Interviewer: The target is a MAE-28990/MAE-18760-like HEPN domain-containing protein from Pseudomonadota.

Target sequence: MNVLIQGFQERLAEVDAYLAFLSDMELRAQHGPPRLDGVEHPISAQQQRILYSSVYLQLYNLVESTMTRCIEAVTEAAKEGNRWKPSDLSESLRREWVRTIARTHEDLNADNRLHNAFLLCDHLVASLPVAEFNIEKGGGGNWDDQAIEAISKRLGFELVVSQSVYSDIKRRFQDDLGPLSLVKQLRNRLAHGSISFAQCAEDVTVARLLELKEKTVAYLHEVVACFNAYIEGFEYLHPDRRPA

Starting minibinder: SDDDSWLDPELIARLAAARARAGGRGTRSDVSPELMDRLLRRVLRLIDELAEEDAAWRSGRGRRRDDR

Here is the predicted structure of the unmutated complex.
């Protein structure tokens, strides 16, 4: 499934381009206030801090977009061309299909639950394909390493990541938080206004931002590989229905 | 119990055959009300289990902690 890798790499290239710009600006700042060519006044320290703190937003966007695309790839595989019936899905995906049809993530009364049970029975008896299927993450789209592990287990697989990558993600990076938890928290604080962009990047260096990006990206790359392996191995299907 | 117990293929196949004989009425076939009732009870149990899991996940999300 090269589409997931390519999409991830395209978004990563945007983050890398931004960090390359910050690296150049920081290097120039060692030799005096940085300037845009033809502009008399320098780029202010406040402007620089604002530019630095934007990296947290971009890294979070990379995490969330990557996970959204991975989940969509699973649901699209399960729906492919009306090829699969609910009974063809893995146990984990059949449960996700039931969540979709019965709307179990909503607070429904007993009459509506019974109605949805009849709809499910009708669908099964009529041998209709999986045509409507979404995987609801829950939690309002707050992705971190724990949420990624939880969704993989819900889909019926364990993430297999290298020991060094796993250690880097679980080890404290800053503020008693690992890399992905930090990125999530700072994005939330910036979005809700509990910290300003300038405050967020106080005393932050490009070297530190690059370290955060490297640990985040290494993890996401291995997560994408796990999702690719899951899809290519047809693990979303019942074992008896998997192609040889 | 068995992961496939609510999707008993033999039960579903018997209901589908009964529906075909009755002109395509799958869920309310008078030909096999006992089999349909068995399937419905299994589906309701699964729905209740999933609804409890989803409610627990909503209450345990710690939204206040994550939104700060």
């Amino acid at each position: 499934m090269n589409v997931l890798i390519q999409g991830f790499q395209e978004r990563l290239a945007e983050v890398d381009a931004y960090l390359a710009f910050l690296s150049d600006m920081e290097l120039r700042a060692q030799h005096g206030p940085p300037r845009l060519d033809g502009v008399e006044h320098p780029i202010s320290a406040q402007q620089q801090r604002i530019l630095y703190s934007s990296v947290y937003l971009q890294l979070y966007n990379l995490v969330e977009s990557t996970m959204t695309r991975c989940i969509e790839a699973v649901t699209e595989a399960a729906k492919e061309g009306n090829r699969w019936k609910p009974s063809d899905l893995s146990e984990s995906l059949r449960r996700e299909w039931v969540r979709t049809i019965a709307r179990t993530h909503e607070d429904l009364n007993a009459d509506n639950r019974l109605h949805n049970a009849f709809l499910l029975c009708d669908h099964l008896v009529a041998s209709l394909p999986v045509a409507e299927f979404n995987i609801e993450k829950g939690g309002g789209g707050n992705w971190d390493d724990q949420a990624i592990e939880a969704i993989s287990k819900r889909l019926g697989f364990e993430l297999v990541v290298s020991q060094s990558v796993y250690s880097d993600i679980k080890r404290r990076f800053q503020d008693d938080l690992g890399p992905l938890s930090l990125v999530k928290q700072l994005r939330n604080r910036l979005a809700h206004g509990s910290i300003s962009f300038a405050q967020c990047a106080e005393d932050v260096t490009v070297a530190r931002l690059l370290e955060l990006k490297e640990k985040t990206v290494a993890y996401l790359h291995e997560v994408v590989a796990c999702f690719n392996a899951y899809i290519e191995g047809f693990e979303y299907l019942h074992p008896d229905r998997r192609p040889a | 119990s068995d992961d496939d117990s609510w999707l008993d293929p033999e039960l579903i196949a018997r209901l589908a055959a009964a529906r075909a004989r009755a002109g395509g009425r799958g869920t309310r076939s008078d030909v096999s009300p006992e089999l349909m009732d068995r399937l419905l009870r299994r589906v309701l149990r699964l729905i209740d289990e999933l609804a409890e899991e989803d409610a627990a996940w909503r209450s345990g999300r710690g939204r206040r902690r994550d939104d700060r």

Designer: Every structure and binding outcome here is a prediction, untested by experiment.

Interviewer: Binder Leu7, in a loop, rests against target Ser87, Arg94 and Leu124. Is Leu7Glu likely to reinforce the interaction?

Designer: No, it likely stays as is. Glutamate forms a salt bridge with target Arg94, perhaps offsetting the lost packing. The start remains the running best.

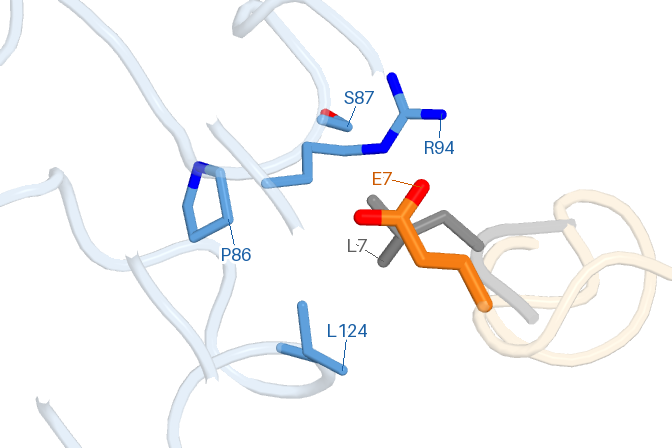
Leu7Glu is shown with the old side chain gray, the new one orange, and target Pro86, Ser87, Arg94 and Leu124 blue. Here and below, any dashes link polar atoms that lie close in one sampled model; the text goes by what most predictions agree on, which may be fewer bonds.

Interviewer: Binder Leu15, in helix 1, touches target Val125, while Leu50, in helix 2, meets target Arg95, Val98, Arg99 and Thr104. How do Leu15Phe and Leu50Lys together affect binding?

Designer: Predicted strength falls sharply, so both are dropped. The binder cannot be placed reliably, leaving no contacts to tell us which swap is responsible.

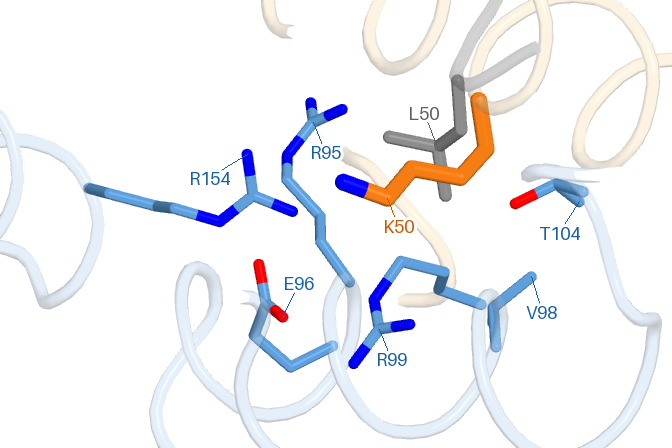
Leu50Lys is shown with target Arg95, Glu96, Val98, Arg99, Thr104 and Arg154.

Interviewer: Binder loop residue Asp3 has no lasting target contact. Which binds more tightly, Asp3His or the running best?

Designer: Neither, by prediction. Histidine only grazes target Glu91, probably too little to matter. Asp3 stays.

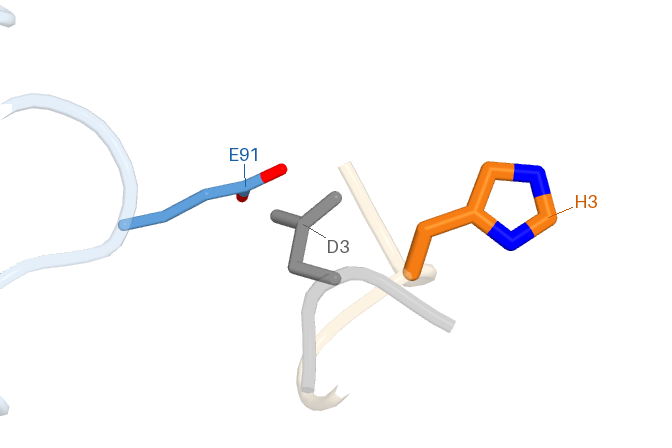
Asp3His is shown with target Glu91.

Interviewer: In helix 2, binder Ile47 sits against target Ala102, Ala117 and Leu120. Is Ile47Leu likely to strengthen the interaction?

Designer: No, it is likely unchanged. Leucine loses Leu120 but keeps both alanines, so a similar hydrophobic side chain seems tolerated. Ile47 stays.

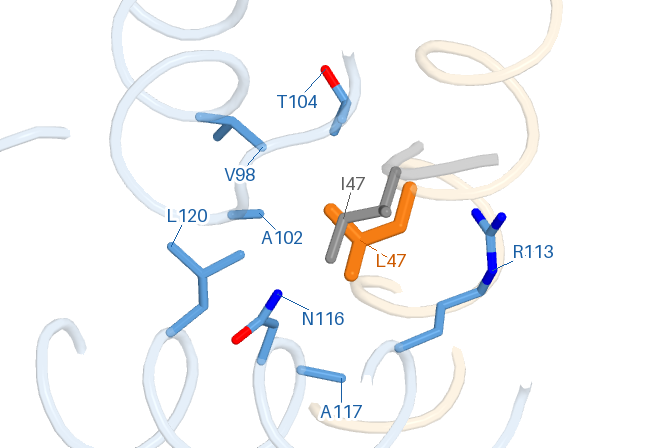
Ile47Leu is shown among target residues including Ala102, Ala117 and Leu120.

Interviewer: Asp67, in the binder's tail, touches target His192. What is the impact of Asp67Ser?

Designer: Computed binding is unaffected. Serine finds no stable partner, suggesting that the histidine contact contributes little. Asp67 is retained.

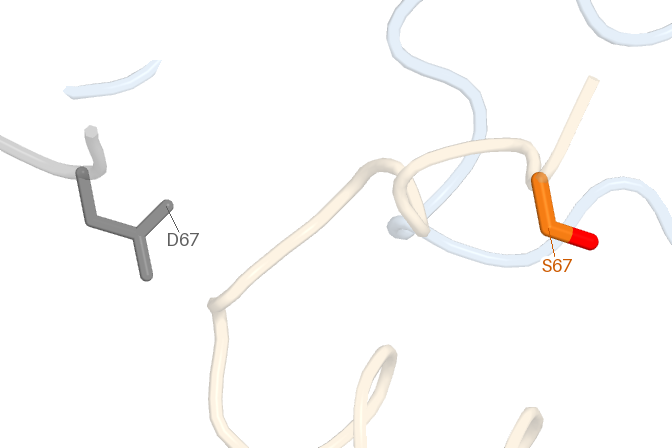
Asp67Ser is shown with the old binder overlaid on the new pose and no target residue near enough to draw.

Interviewer: Binder loop residue Asp4 brushes target Arg94. How does Asp4Glu compare with the running best?

Designer: They look equivalent in predicted affinity. Glutamate brushes target Glu91 instead. Contacts appear elsewhere, including a salt bridge from binder Arg28 to target Asp122, without evident benefit. Asp4 stays.

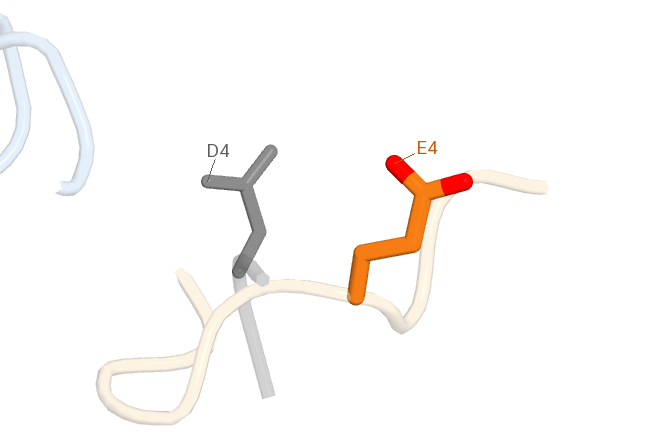
Asp4Glu is shown in overlay, with no target residue near enough to draw.

Interviewer: In helix 1, binder Ile12 leans on target Leu124. Is Ile12Tyr likely to reinforce binding?

Designer: Yes, it likely does, and this becomes the running best. Tyrosine lies against target Ser87. Binder Arg28 pairs with target Asp122, and binder Arg19 shifts its packing from target Val125 to Ser127, while binder Leu15 and Leu44 lose some packing. The larger ring may settle the binder differently, though the Arg28 bridge brings no gain in the previous step.

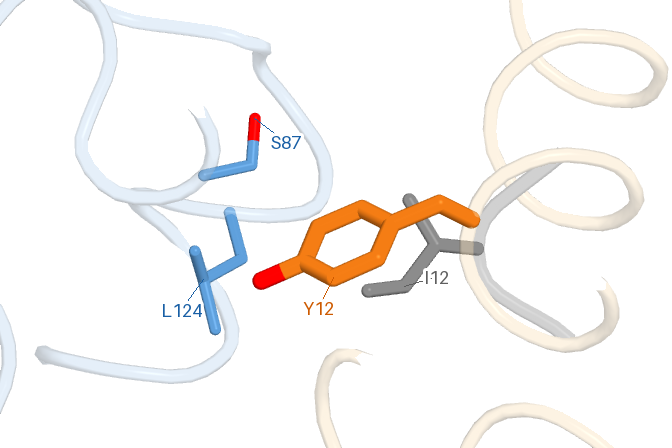
Ile12Tyr is shown in overlay with target Ser87 and Leu124.

Interviewer: Binder loop residue Gly26 skims target Val125 and Ala126. What does Gly26Ala do to binding strength?

Designer: Predicted strength increases, and Ala26 is carried forward with Tyr12. Alanine makes the same faint contacts, but binder Arg19 gains a hydrogen bond to the backbone of target Val125. Being less flexible than glycine, alanine may steady the loop.

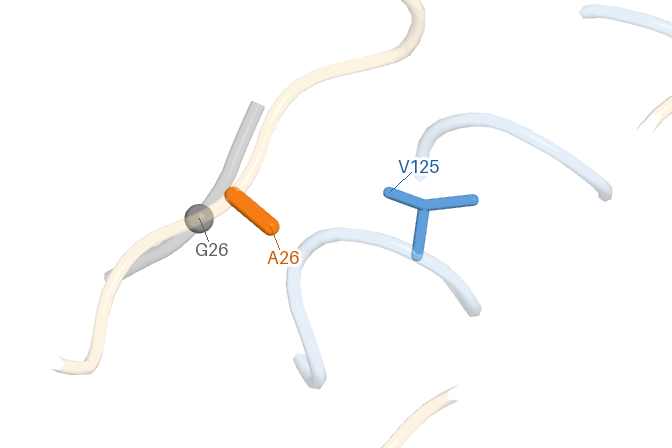
Gly26Ala is shown with target Val125.

Interviewer: Binder Arg19, in helix 1, hydrogen-bonds to the backbone of target Leu124 and Val125 and touches Val125 and Ser127. Binder Val43, in helix 2, meets target Ala117, Leu120 and Cys121. Which binds more tightly, Arg19Lys with Val43Ala or the running best?

Designer: The running best is predicted to, so neither swap is kept. Lysine hydrogen-bonds to target Leu124 and Ser127 but loses the Val125 bond, and alanine reaches only target Ala117. An underfilled hydrophobic patch or the loss of arginine's branched hydrogen-bonding group could each be responsible.

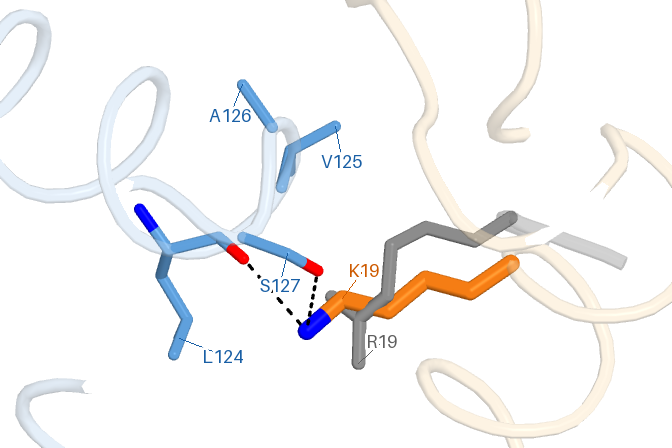
Arg19Lys is shown with target Leu124, Val125, Ala126 and Ser127.

Interviewer: Binder loop residues Ser5 and Arg63 make no consistent target contact. Are Ser5Asp and Arg63Tyr together likely to reinforce the interaction?

Designer: No, it likely remains the same, and neither is adopted. Tyrosine hydrogen-bonds to target Asp144 and lies against Gln146 and Ala147, while the new aspartate sits near the negative target Glu91. The effects may cancel, or both may be negligible.

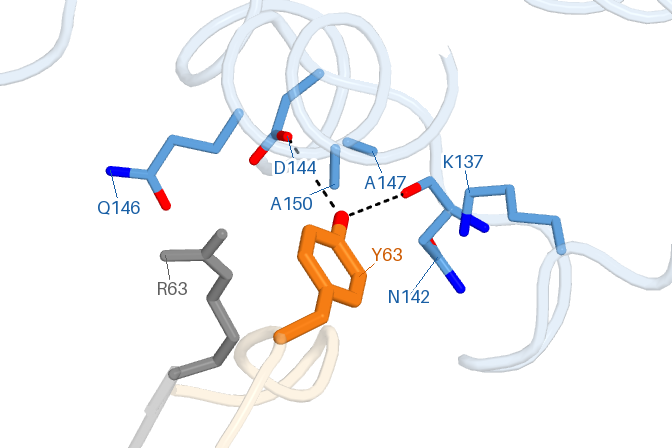
Arg63Tyr is shown in overlay with target residues including Asp144, Gln146 and Ala147.

Interviewer: Arg68, at the binder's tip, has no regular target partner. What effect does Arg68Met have?

Designer: Modelled binding is unaffected. Methionine just brushes target His192, probably too lightly to anchor the tail. Arg68 stays.

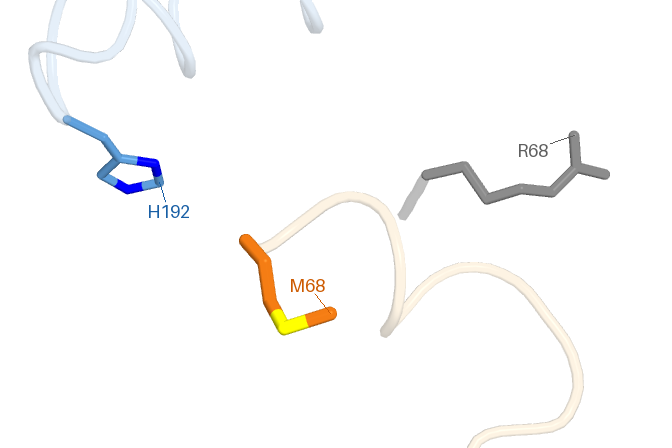
Arg68Met is shown in overlay with target His192.

Interviewer: Binder Tyr12 touches target Ser87, and binder Val43 covers target Ala117, Leu120 and Cys121. Which binds more tightly, Tyr12Glu with Val43Thr or the running best?

Designer: The variant is predicted to, and it becomes the running best. Glutamate forms a salt bridge with target Arg94, and threonine, shaped much like valine, keeps the same packing. Binder Leu7 also regains target Ser87. The charge pair may help, but this step isolates neither swap.

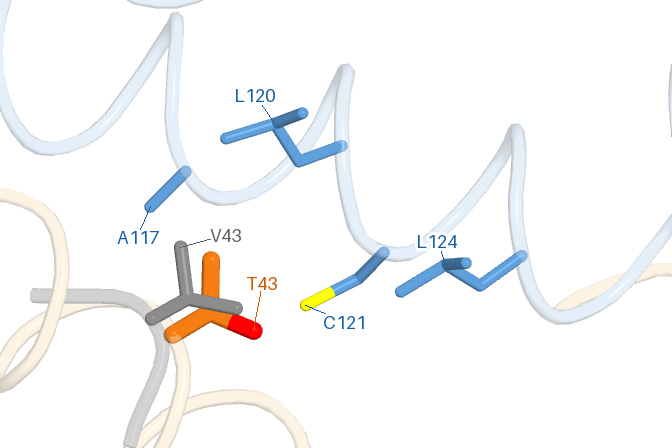
Val43Thr is shown with target Ala117, Leu120, Cys121 and Leu124.

Interviewer: Binder Leu50 still nestles among target Arg95, Val98, Arg99 and Thr104. Is Leu50Phe likely to reinforce the interaction?

Designer: No, it likely undermines it, so Leu50 stays. Phenylalanine touches the same residues, but binder Trp6 loses target Arg94 and binder Leu7 loses target Ser87. The bulkier ring may nudge the binder out of position.

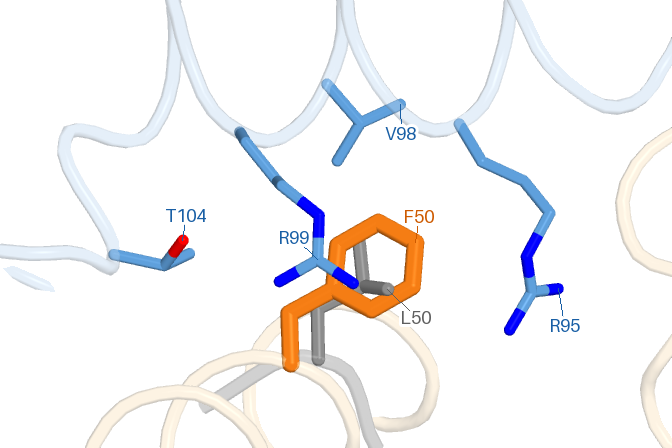
Leu50Phe is shown with target Arg95, Val98, Arg99 and Thr104.

Interviewer: Arg65, in the binder's tail, lacks a steady target contact. How does Arg65Asp affect binding?

Designer: Expected strength is unchanged. Aspartate forms a salt bridge with target Lys184, but a charge pair on a presumably mobile tail may be worth little. Arg65 stays.

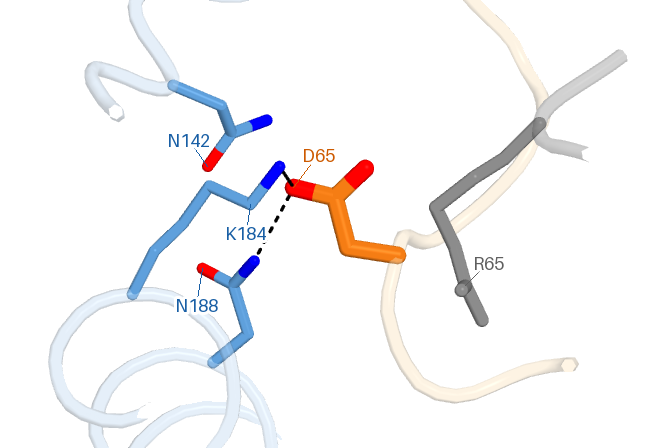
Arg65Asp is shown in overlay with target Asn142, Lys184 and Asn188.

Interviewer: Binder Ala26 grazes target Val125 and Ala126. Binder Asp54, in helix 2, forms a salt bridge with target Arg99 and hydrogen-bonds to Thr104 and the His105 backbone. How does Ala26Tyr with Asp54Thr compare with the running best?

Designer: The running best is predicted to bind far more tightly, so both are dropped. Tyrosine rests on target Val125. Threonine hydrogen-bonds to target Arg99 and touches His105, but the salt bridge and original hydrogen bonds vanish. Losing that network is a plausible cause, though tyrosine's bulk could contribute.

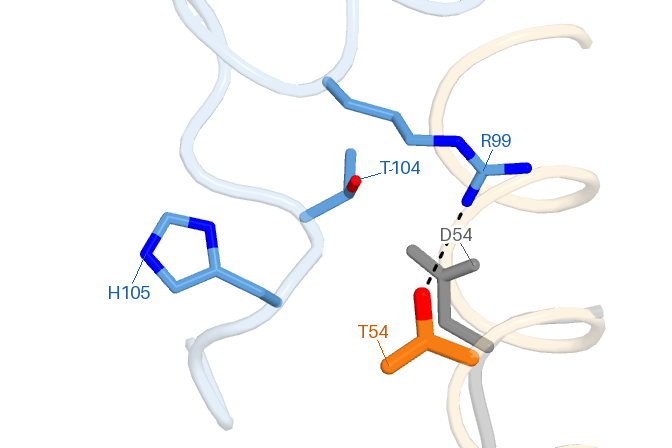
Asp54Thr is shown with target Arg99, Thr104 and His105.

Interviewer: Which design ranks highest overall?

Designer: The one carrying Ile12Glu, Gly26Ala and Val43Thr relative to the start. Its predicted binding is far better, and its interface is modelled with confidence.

Its sequence is: SDDDSWLDPELEARLAAARARAGGRATRSDVSPELMDRLLRRTLRLIDELAEEDAAWRSGRGRRRDDR

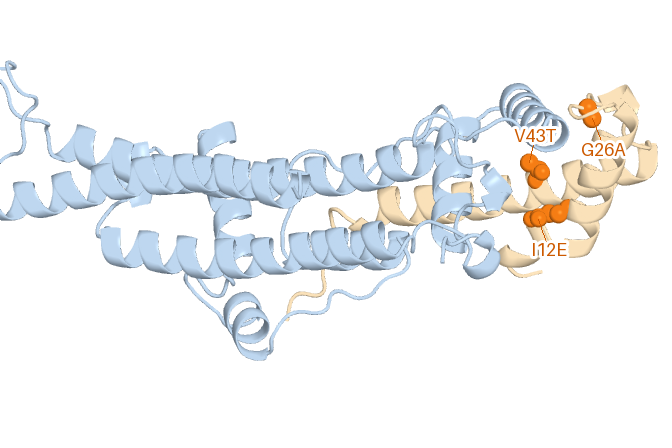
The whole complex is shown with the target pale blue, the binder pale orange and side chains that differ from the start as orange spheres.

Interviewer: What does this target want from a binder?

Designer: The predictions favor a largely hydrophobic face on helix 2. Binder Met36, Leu39, Leu40, Leu44 and Ile47 cover the target patch around Ala117, Phe118, Leu120 and Cys121, while binder Leu46 and Leu50, joined by Trp6, meet target Val98. Binder position 43 suits a side chain of valine or threonine size, and position 47 accepts isoleucine or leucine.

Around that core, they favor complementary charges. Binder Glu12 pairs with target Arg94, Asp48 with target Arg113, Glu49 and Glu53 with target Arg95, and Asp54 with target Arg99. Binder Arg28 and Arg58 pair with target Asp122 and Asp107, respectively, and binder Arg19 holds the target backbone. Alanine is preferred to glycine at binder position 26.

The predictions argue against phenylalanine at binder position 50. Paired swaps also suggest caution with lysine there or at 19, aromatic rings at 15 or 26, alanine at 43, and removing the acid at 54. Swaps in the binder's outermost residues bring no predicted gain.